# Side-chain swaps in a minibinder against a capsular biosynthesis protein

An arginine sits in a loop of the target, a capsular biosynthesis protein, placing a positive charge in a site rich in aromatic and polar residues. An 86-residue minibinder meets this site with two helices. All structures and outcomes here are computed, and none is confirmed by experiment.

Target sequence: MKRLVVDLDDTLTKNNPDLSYSDKEPNLPLIEKLREYKSEGFEILIQTARNMRTYQGAVGKINANTLPIIIEWLKKHDVPYDEIYVGKPWCGTEGFYIDDRAVRPSEFLSLSLEEINTLIETHK

Starting binder: SLNERELAFLRTESLDVVVQARIKLDRFKRYRAAGDTTQAESARSDVYYLLGSLRRLISELQARGAPQAFLDKLRNAADDIERQAQ

Co-folded model of the target and the binder:
């Protein structure tokens, strides 16, 4: 099973604090690399914590209010994906995610699949 | 810095809340014009929920030293949305 679990904000979108989420520019190099992985048989699953703060963890409100805006943005920028998940636990402004299978967007962009697999295996 | 990371997040969040509040305000106006008082009141309630969130974000941004021009833009948007929802 070949699957990528991909964050939305500051991963598929470019970081720009002066733009609303719907106005964020796409990270075109990363999106293009996702298309390459999809052509190699990877499923792409988007998982986002967007608006978990705004709606205080109420995923139903995020489904109703945030998800339509996300879908419109993904369609506008022709982002490939097979599944989408809201309600990712938000790590706050001071926290971070820890995962043995995680890579940074810059690593994904600069490394080959073989190099990424080596990185995960050796934790380099 | 940590403060810069917090400011960046809060700036985007506040702009997003303005966008979402305007969507609900537009629905309020449309339902009211159509005479659908039940749906109009529901949309207005959503506007007030989002205005509350926006004003809290403005307070947090101010406490962290966000630029005055940015705060004024958000306050003007919040005041305008509130006026139209009344």
């Amino acid at each position: 099973m070949k699957r990528l679990v991909v964050d939305l904000d500051d991963t598929l979108t470019k970081n720009n604090p002066d733009l609303s989420y719907s106005d964020k520019e796409p990270n075109l190099p990363l999106i293009e690399k996702l298309r390459e992985y999809k052509s190699e048989g990877f499923e792409i699953l988007i998982q986002t914590a967007r608006n978990m703060r705004t709606y205080q963890g109420a995923v139903g409100k995020i489904n109703a209010n945030t998800l339509p805006i996300i879908i419109e943005w993904l369609k506008k920028h022709d982002v490939p994906y097979d599944e989408i998940y809201v309600g990712k636990p938000w790590c706050g402004t001071e926290g971070f995610y820890i995962d043995d299978r995680a890579v940074r967007p810059s690593e994904f962009l600069s490394l080959s699949l073989e190099e990424i697999n080596t990185l995960i295996e050796t934790h380099k | 810095s940590l403060n810069e990371r917090e400011l960046a997040f809060l700036r985007t969040e506040s702009l997003d809340v303005v966008v979402q509040a305007r969507i609900k305000l537009d629905r309020f106006k449309r339902y009211r014009a159509a005479g659908d008082t039940t749906q109009a009141e529901s949309a207005r309630s959503d506007v007030y929920y989002l205005l509350g969130s926006l004003r809290r974000l403005i307070s947090e941004l101010q406490a962290r030293g966000a630029p005055q021009a940015f705060l004024d833009k958000l306050r003007n948007a919040a005041d305008d949305i509130e006026r139209q929802a009344q």

Each variant is built on and compared with the incumbent, the best design so far.

1. First comes p.Ala8Val with p.Arg11Leu, both in binder helix 1. Predicted verdict: a large loss. Both positions still touch target Pro17, but leucine cannot keep the arginine's salt bridge to target Asp18. Binder Thr12 also loses its hydrogen bond to the target's Leu19 backbone. The missing charge pair is a plausible cause, though neither swap is tested alone.

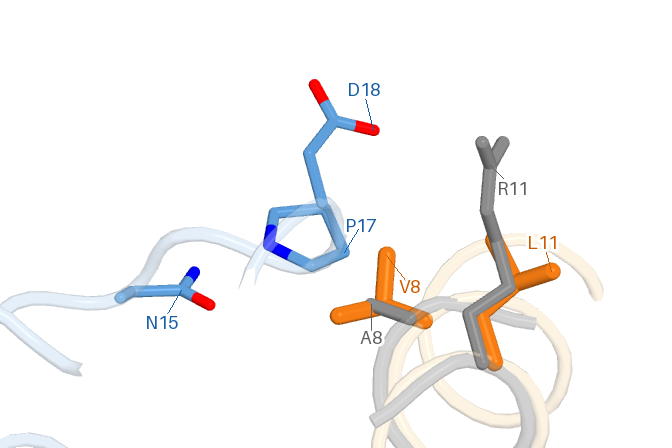
Swaps p.Arg11Leu and p.Ala8Val beside target Asn15, Pro17 and Asp18, with old side chains gray, new ones orange and target residues blue. Dashes in these pictures mark polar contacts in a single prediction; the text goes by what most predictions agree on, which may be fewer bonds.

2. Here's the deal with p.Glu6Gly plus p.Glu13Ala: predicted binding is about the same. Glycine gives up most contact with target Thr93 but removes a negative charge near target Glu94. Alanine drops hydrogen bonds to target Tyr21, Asn51 and Thr54, while binder Leu10 and Thr12 find new contacts. These changes may offset one another.

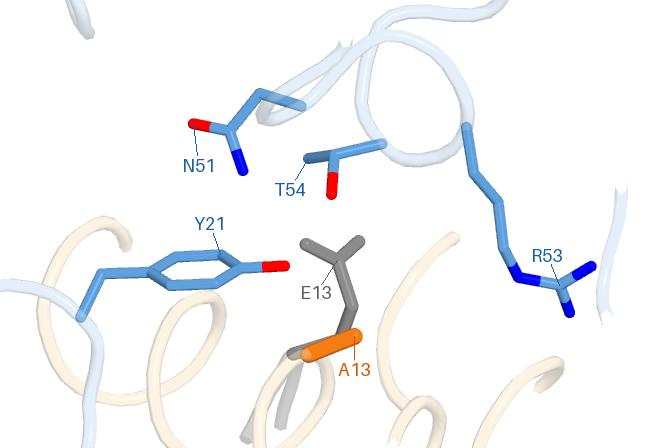
Swap p.Glu13Ala with target Tyr21, Asn51, Arg53 and Thr54.

3. The p.Leu2Ala variant is expected to associate about as readily as the incumbent. Alanine still rests against target Glu94, suggesting that this end of helix 1 does not need leucine's bulk.

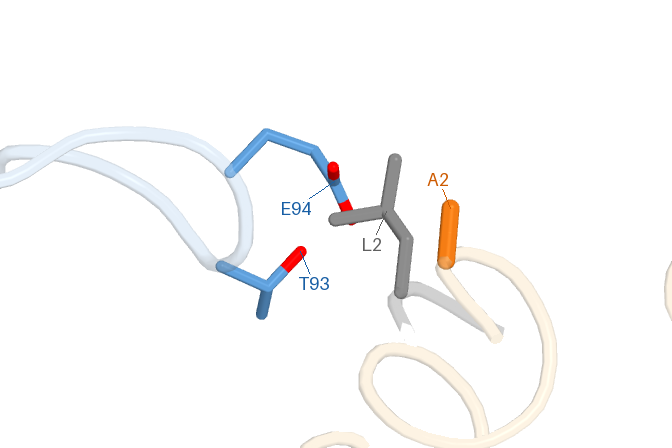
Swap p.Leu2Ala with target Thr93 and Glu94.

4. Next is p.Leu15Met. Predicted verdict: a loss. Methionine covers the same target residues, Asp18, Leu19 and Ser20, but binder Arg11 slips off target Pro17 and binder Thr12 loses its bond to the target's Leu19 backbone. Branched leucine may seat this loop better than flexible methionine does.

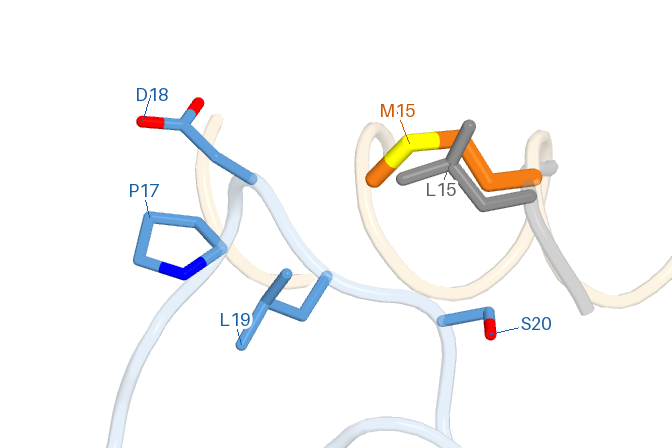
Swap p.Leu15Met with target Pro17, Asp18, Leu19 and Ser20.

5. With p.Ile23Glu, the design is predicted to bind about as well. Isoleucine only grazes target Ile69, and glutamate finds no lasting partner. The bond from binder Thr12 to target Leu19 disappears here too, so its loss alone probably does not explain the earlier setbacks.

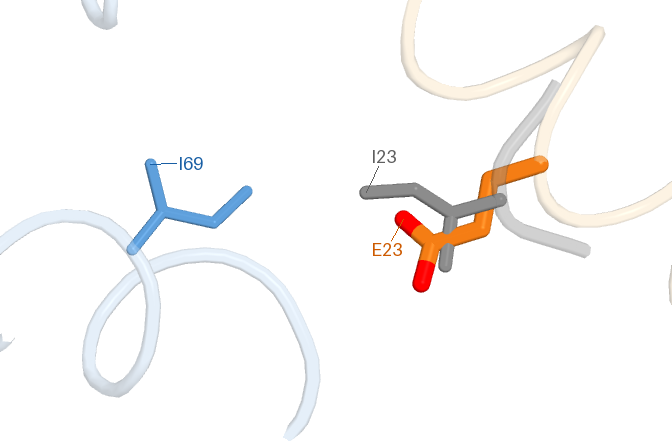
Swap p.Ile23Glu with target Ile69.

6. The p.Lys24Gln variant is expected to associate more readily, and it becomes the incumbent. Old and new side chains both hydrogen-bond to Asn65 in a target helix. A neutral amide may suit that partner better than a charged amine, but the contacts themselves do not explain the gain.

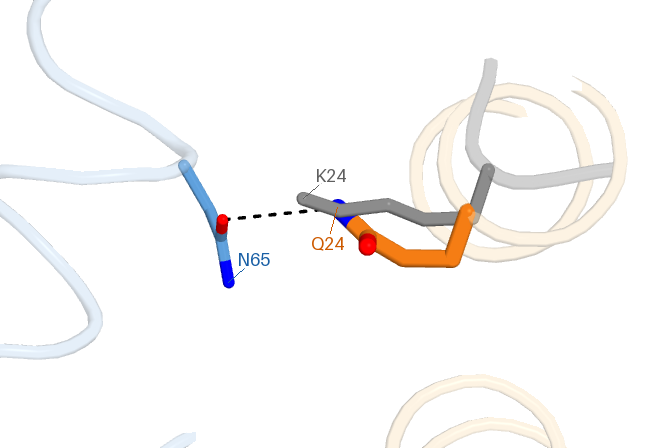
Swap p.Lys24Gln with target Asn65.

7. Now take p.Arg5Tyr with p.Leu15Tyr. Predicted verdict: a loss. Binder position 5 goes from marginal contact to nothing steady. At 15, tyrosine keeps target Asp18 and Ser20 but loses Leu19, and elsewhere binder Phe9 leaves target Arg53. The ring at 15 may fit the loop poorly, although either swap could be responsible.

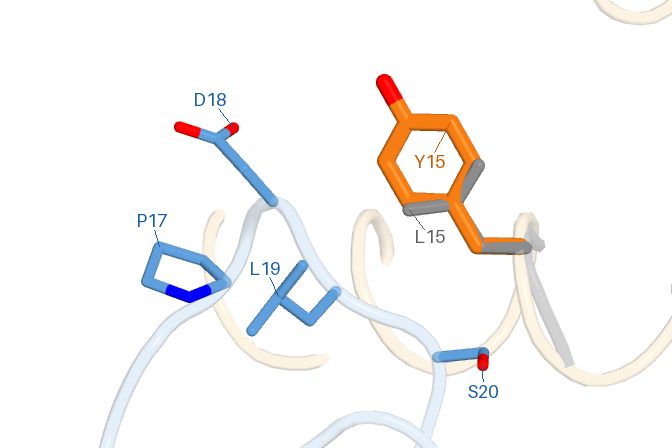
Swap p.Leu15Tyr with target Pro17, Asp18, Leu19 and Ser20.

8. Here's the deal with p.Glu6Val plus p.Leu57Asp: predicted binding is better, and both swaps carry forward. Valine stays against target Thr93, giving up a hydrogen bond but removing the like charge near target Glu94. On helix 2, aspartate replaces leucine's packing against target Arg53 with a salt bridge. Both changes make electrostatic sense, and the credit cannot be divided between them.

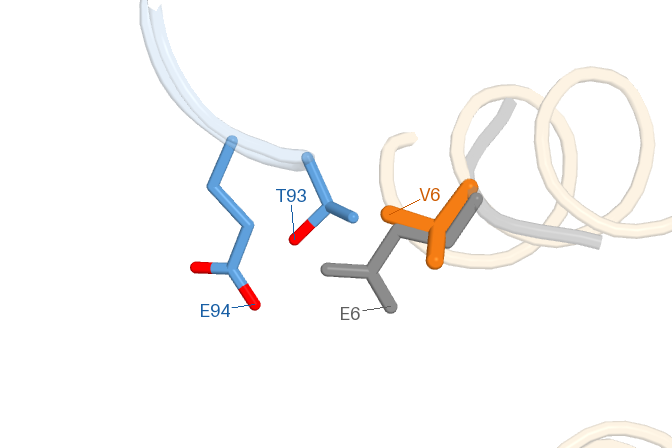
Swap p.Glu6Val with target Thr93 and Glu94.

9. The p.Leu15Asn variant is expected to associate less readily than the incumbent. Asparagine hydrogen-bonds to the target's Pro17 backbone and still touches Ser20, but no longer covers target Asp18 and Leu19. A new polar bond apparently does not repay the loss of leucine's nonpolar fit.

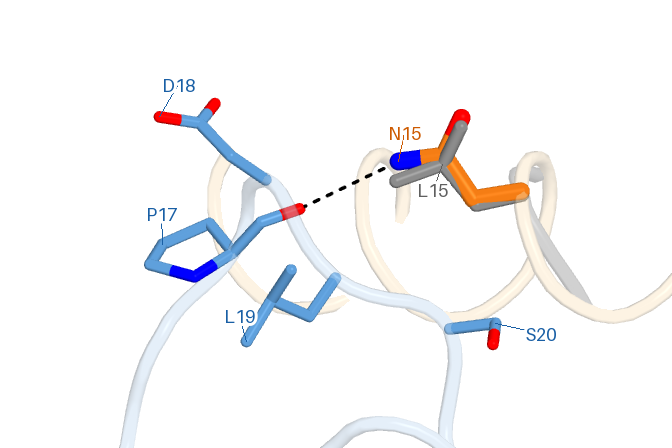
Swap p.Leu15Asn with target Pro17, Asp18, Leu19 and Ser20.

10. Next is p.Gln20Val. Predicted verdict: a loss. Glutamine lies against target Tyr55 and hydrogen-bonds to it, whereas valine only brushes that ring and target Asn51. Valine is probably too short to span the gap from helix 1.

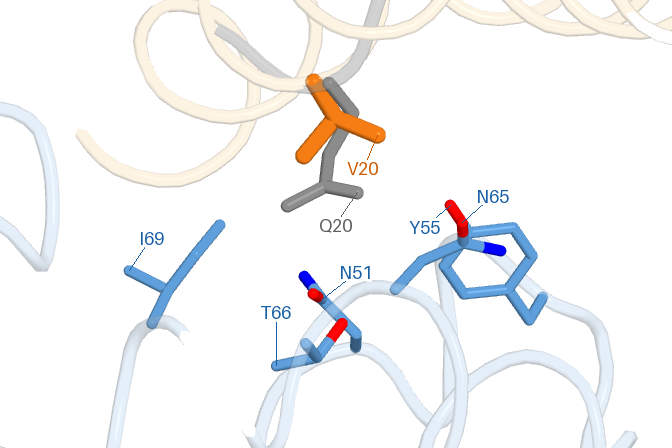
Swap p.Gln20Val with target Asn51, Tyr55, Asn65, Thr66 and Ile69.

11. With p.Glu13Arg, the design is predicted to bind far worse. The incumbent's glutamate hydrogen-bonds to target Tyr21 and forms a salt bridge with target Arg53. Arginine loses both and, despite bonding to target Thr54, sets one positive charge beside another. Since alanine is tolerated here in the paired swap of variant 2, repulsion seems a likelier cause than lost bonds alone.

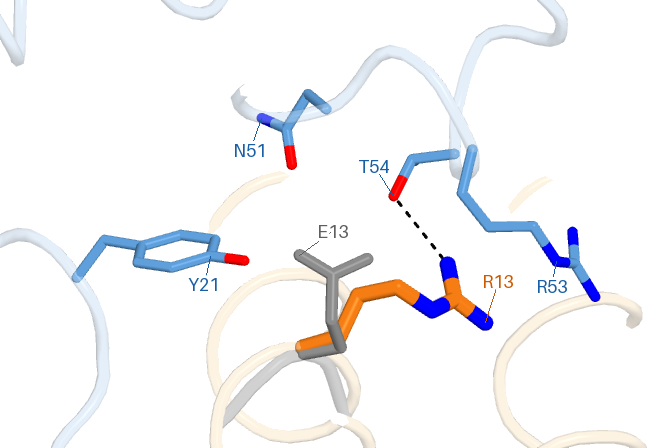
Swap p.Glu13Arg with target Tyr21, Asn51, Arg53 and Thr54.

12. The p.Asp16Gln variant is expected to associate less readily. The longer, neutral side chain trades aspartate's hydrogen bond to target Asn51 for bonds to target Ser22 and the Tyr21 backbone. Binder Asp46 also loses a salt bridge to target Lys61. Where a hydrogen bond sits may matter more than how many form.

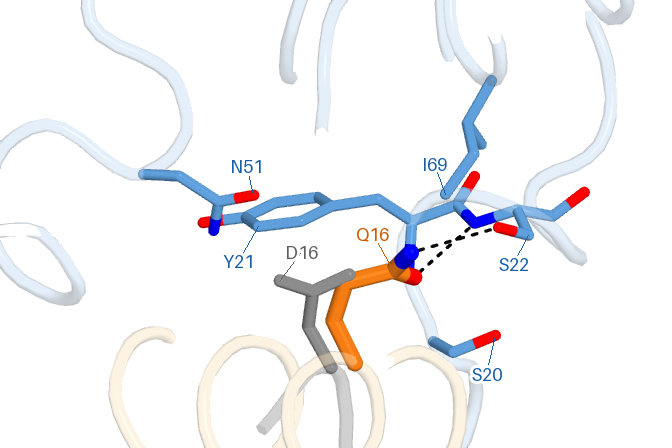
Swap p.Asp16Gln with target Ser20, Tyr21, Ser22, Asn51 and Ile69.

13. Now take p.Gln20Leu. Predicted verdict: a gain, making this the incumbent. Leucine gives up the hydrogen bond to target Tyr55 but stays against the ring, while binder Tyr49 gains contact with that ring and a hydrogen bond to target Gln56. Set beside valine, this suggests that a nonpolar side chain suits the spot provided it reaches far enough.

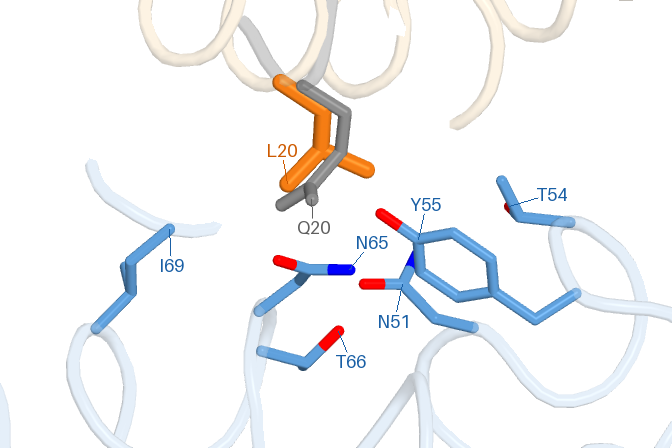
Swap p.Gln20Leu with target Asn51, Thr54, Tyr55, Asn65, Thr66 and Ile69.

14. Here's the deal with p.Leu50Trp: predicted binding is worse. From helix 2, tryptophan presses on target Thr54 and Tyr55, which leucine hardly reaches. However, binder Leu20 loses target Tyr55, and binder Ile23 loses target Ile69. The large ring seems to make its contacts at its neighbors' expense.

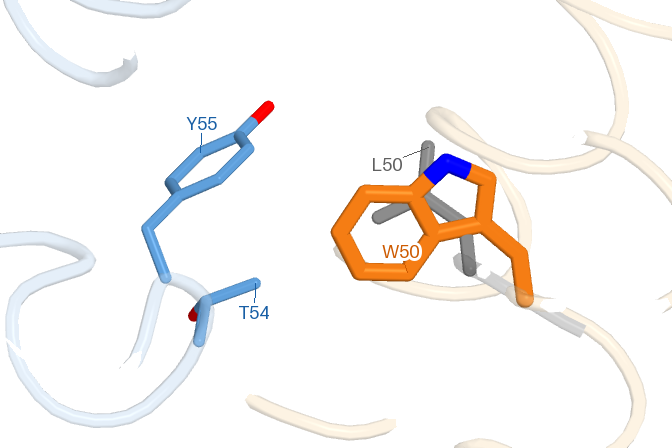
Swap p.Leu50Trp with target Thr54 and Tyr55.

15. The p.Phe9Tyr variant is expected to associate about as readily as the incumbent, so phenylalanine stays. Either ring nestles against target Arg53, Trp90 and Thr93. The added hydroxyl bonds to target Trp90, perhaps only repaying the cost of leaving water.

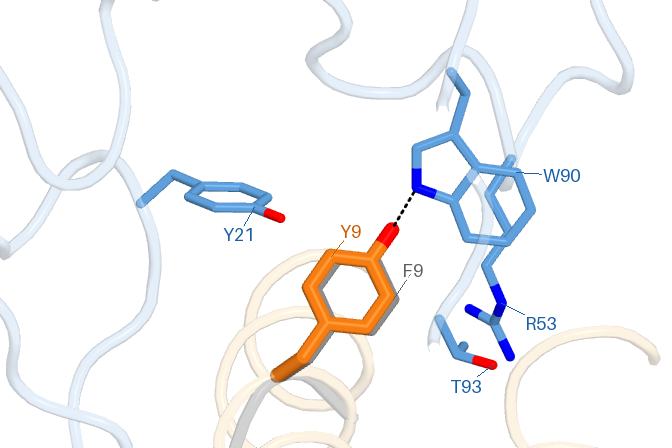
Swap p.Phe9Tyr with target Tyr21, Arg53, Trp90 and Thr93.

16. Next is p.Asp46Glu. Predicted verdict: neutral, and the incumbent stands. Aspartate on helix 2 scarcely reaches target Lys61, while the longer glutamate forms a salt bridge with it. Pairing two flexible side chains may cost about as much as it returns.

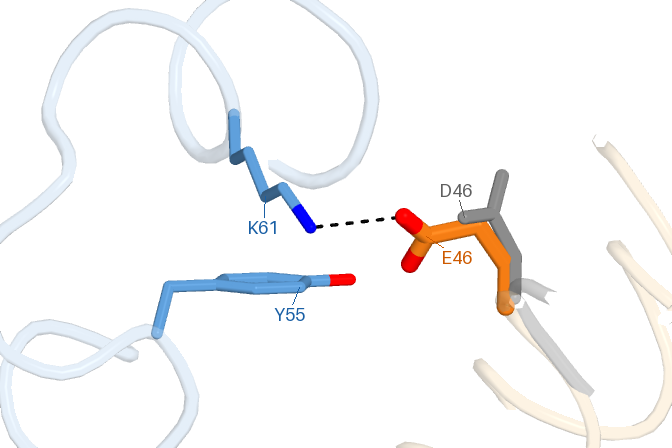
Swap p.Asp46Glu with target Tyr55 and Lys61.

The best design overall is variant 13, which carries p.Glu6Val, p.Gln20Leu, p.Lys24Gln and p.Leu57Asp. It is predicted to bind far better than the start, and its interface is modelled with confidence.

Final binder: SLNERVLAFLRTESLDVVVLARIQLDRFKRYRAAGDTTQAESARSDVYYLLGSLRRDISELQARGAPQAFLDKLRNAADDIERQAQ

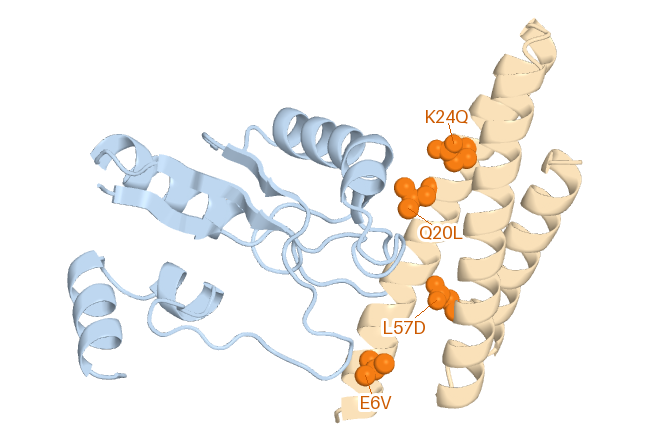
The whole final complex, with the target pale blue, the binder pale orange and side chains that differ from the start as orange spheres.

The predictions favor an interface carried mainly by binder helix 1. Along the target loop around Asp18, they favor keeping binder Arg11 for its salt bridge, Thr12 for its hydrogen bonds and Leu15 for its shape. Around target Arg53, they favor an aromatic ring at binder position 9 and acidic side chains at 13 and 57, although alanine at 13 is tolerated in a paired swap and Asp57 is tested only alongside an uncharged valine at 6. They also favor a short aspartate at 16 facing target Asn51, leucine at 20 sharing target Tyr55 with binder Tyr49, and a neutral amide at 24 facing target Asn65.

On the binder, the predictions argue most strongly against a positive charge at 13 and against pairing valine at 8 with leucine at 11. They also disfavor methionine, asparagine and possibly tyrosine at 15, glutamine at 16, a side chain as short as valine at 20, and tryptophan's bulk at 50.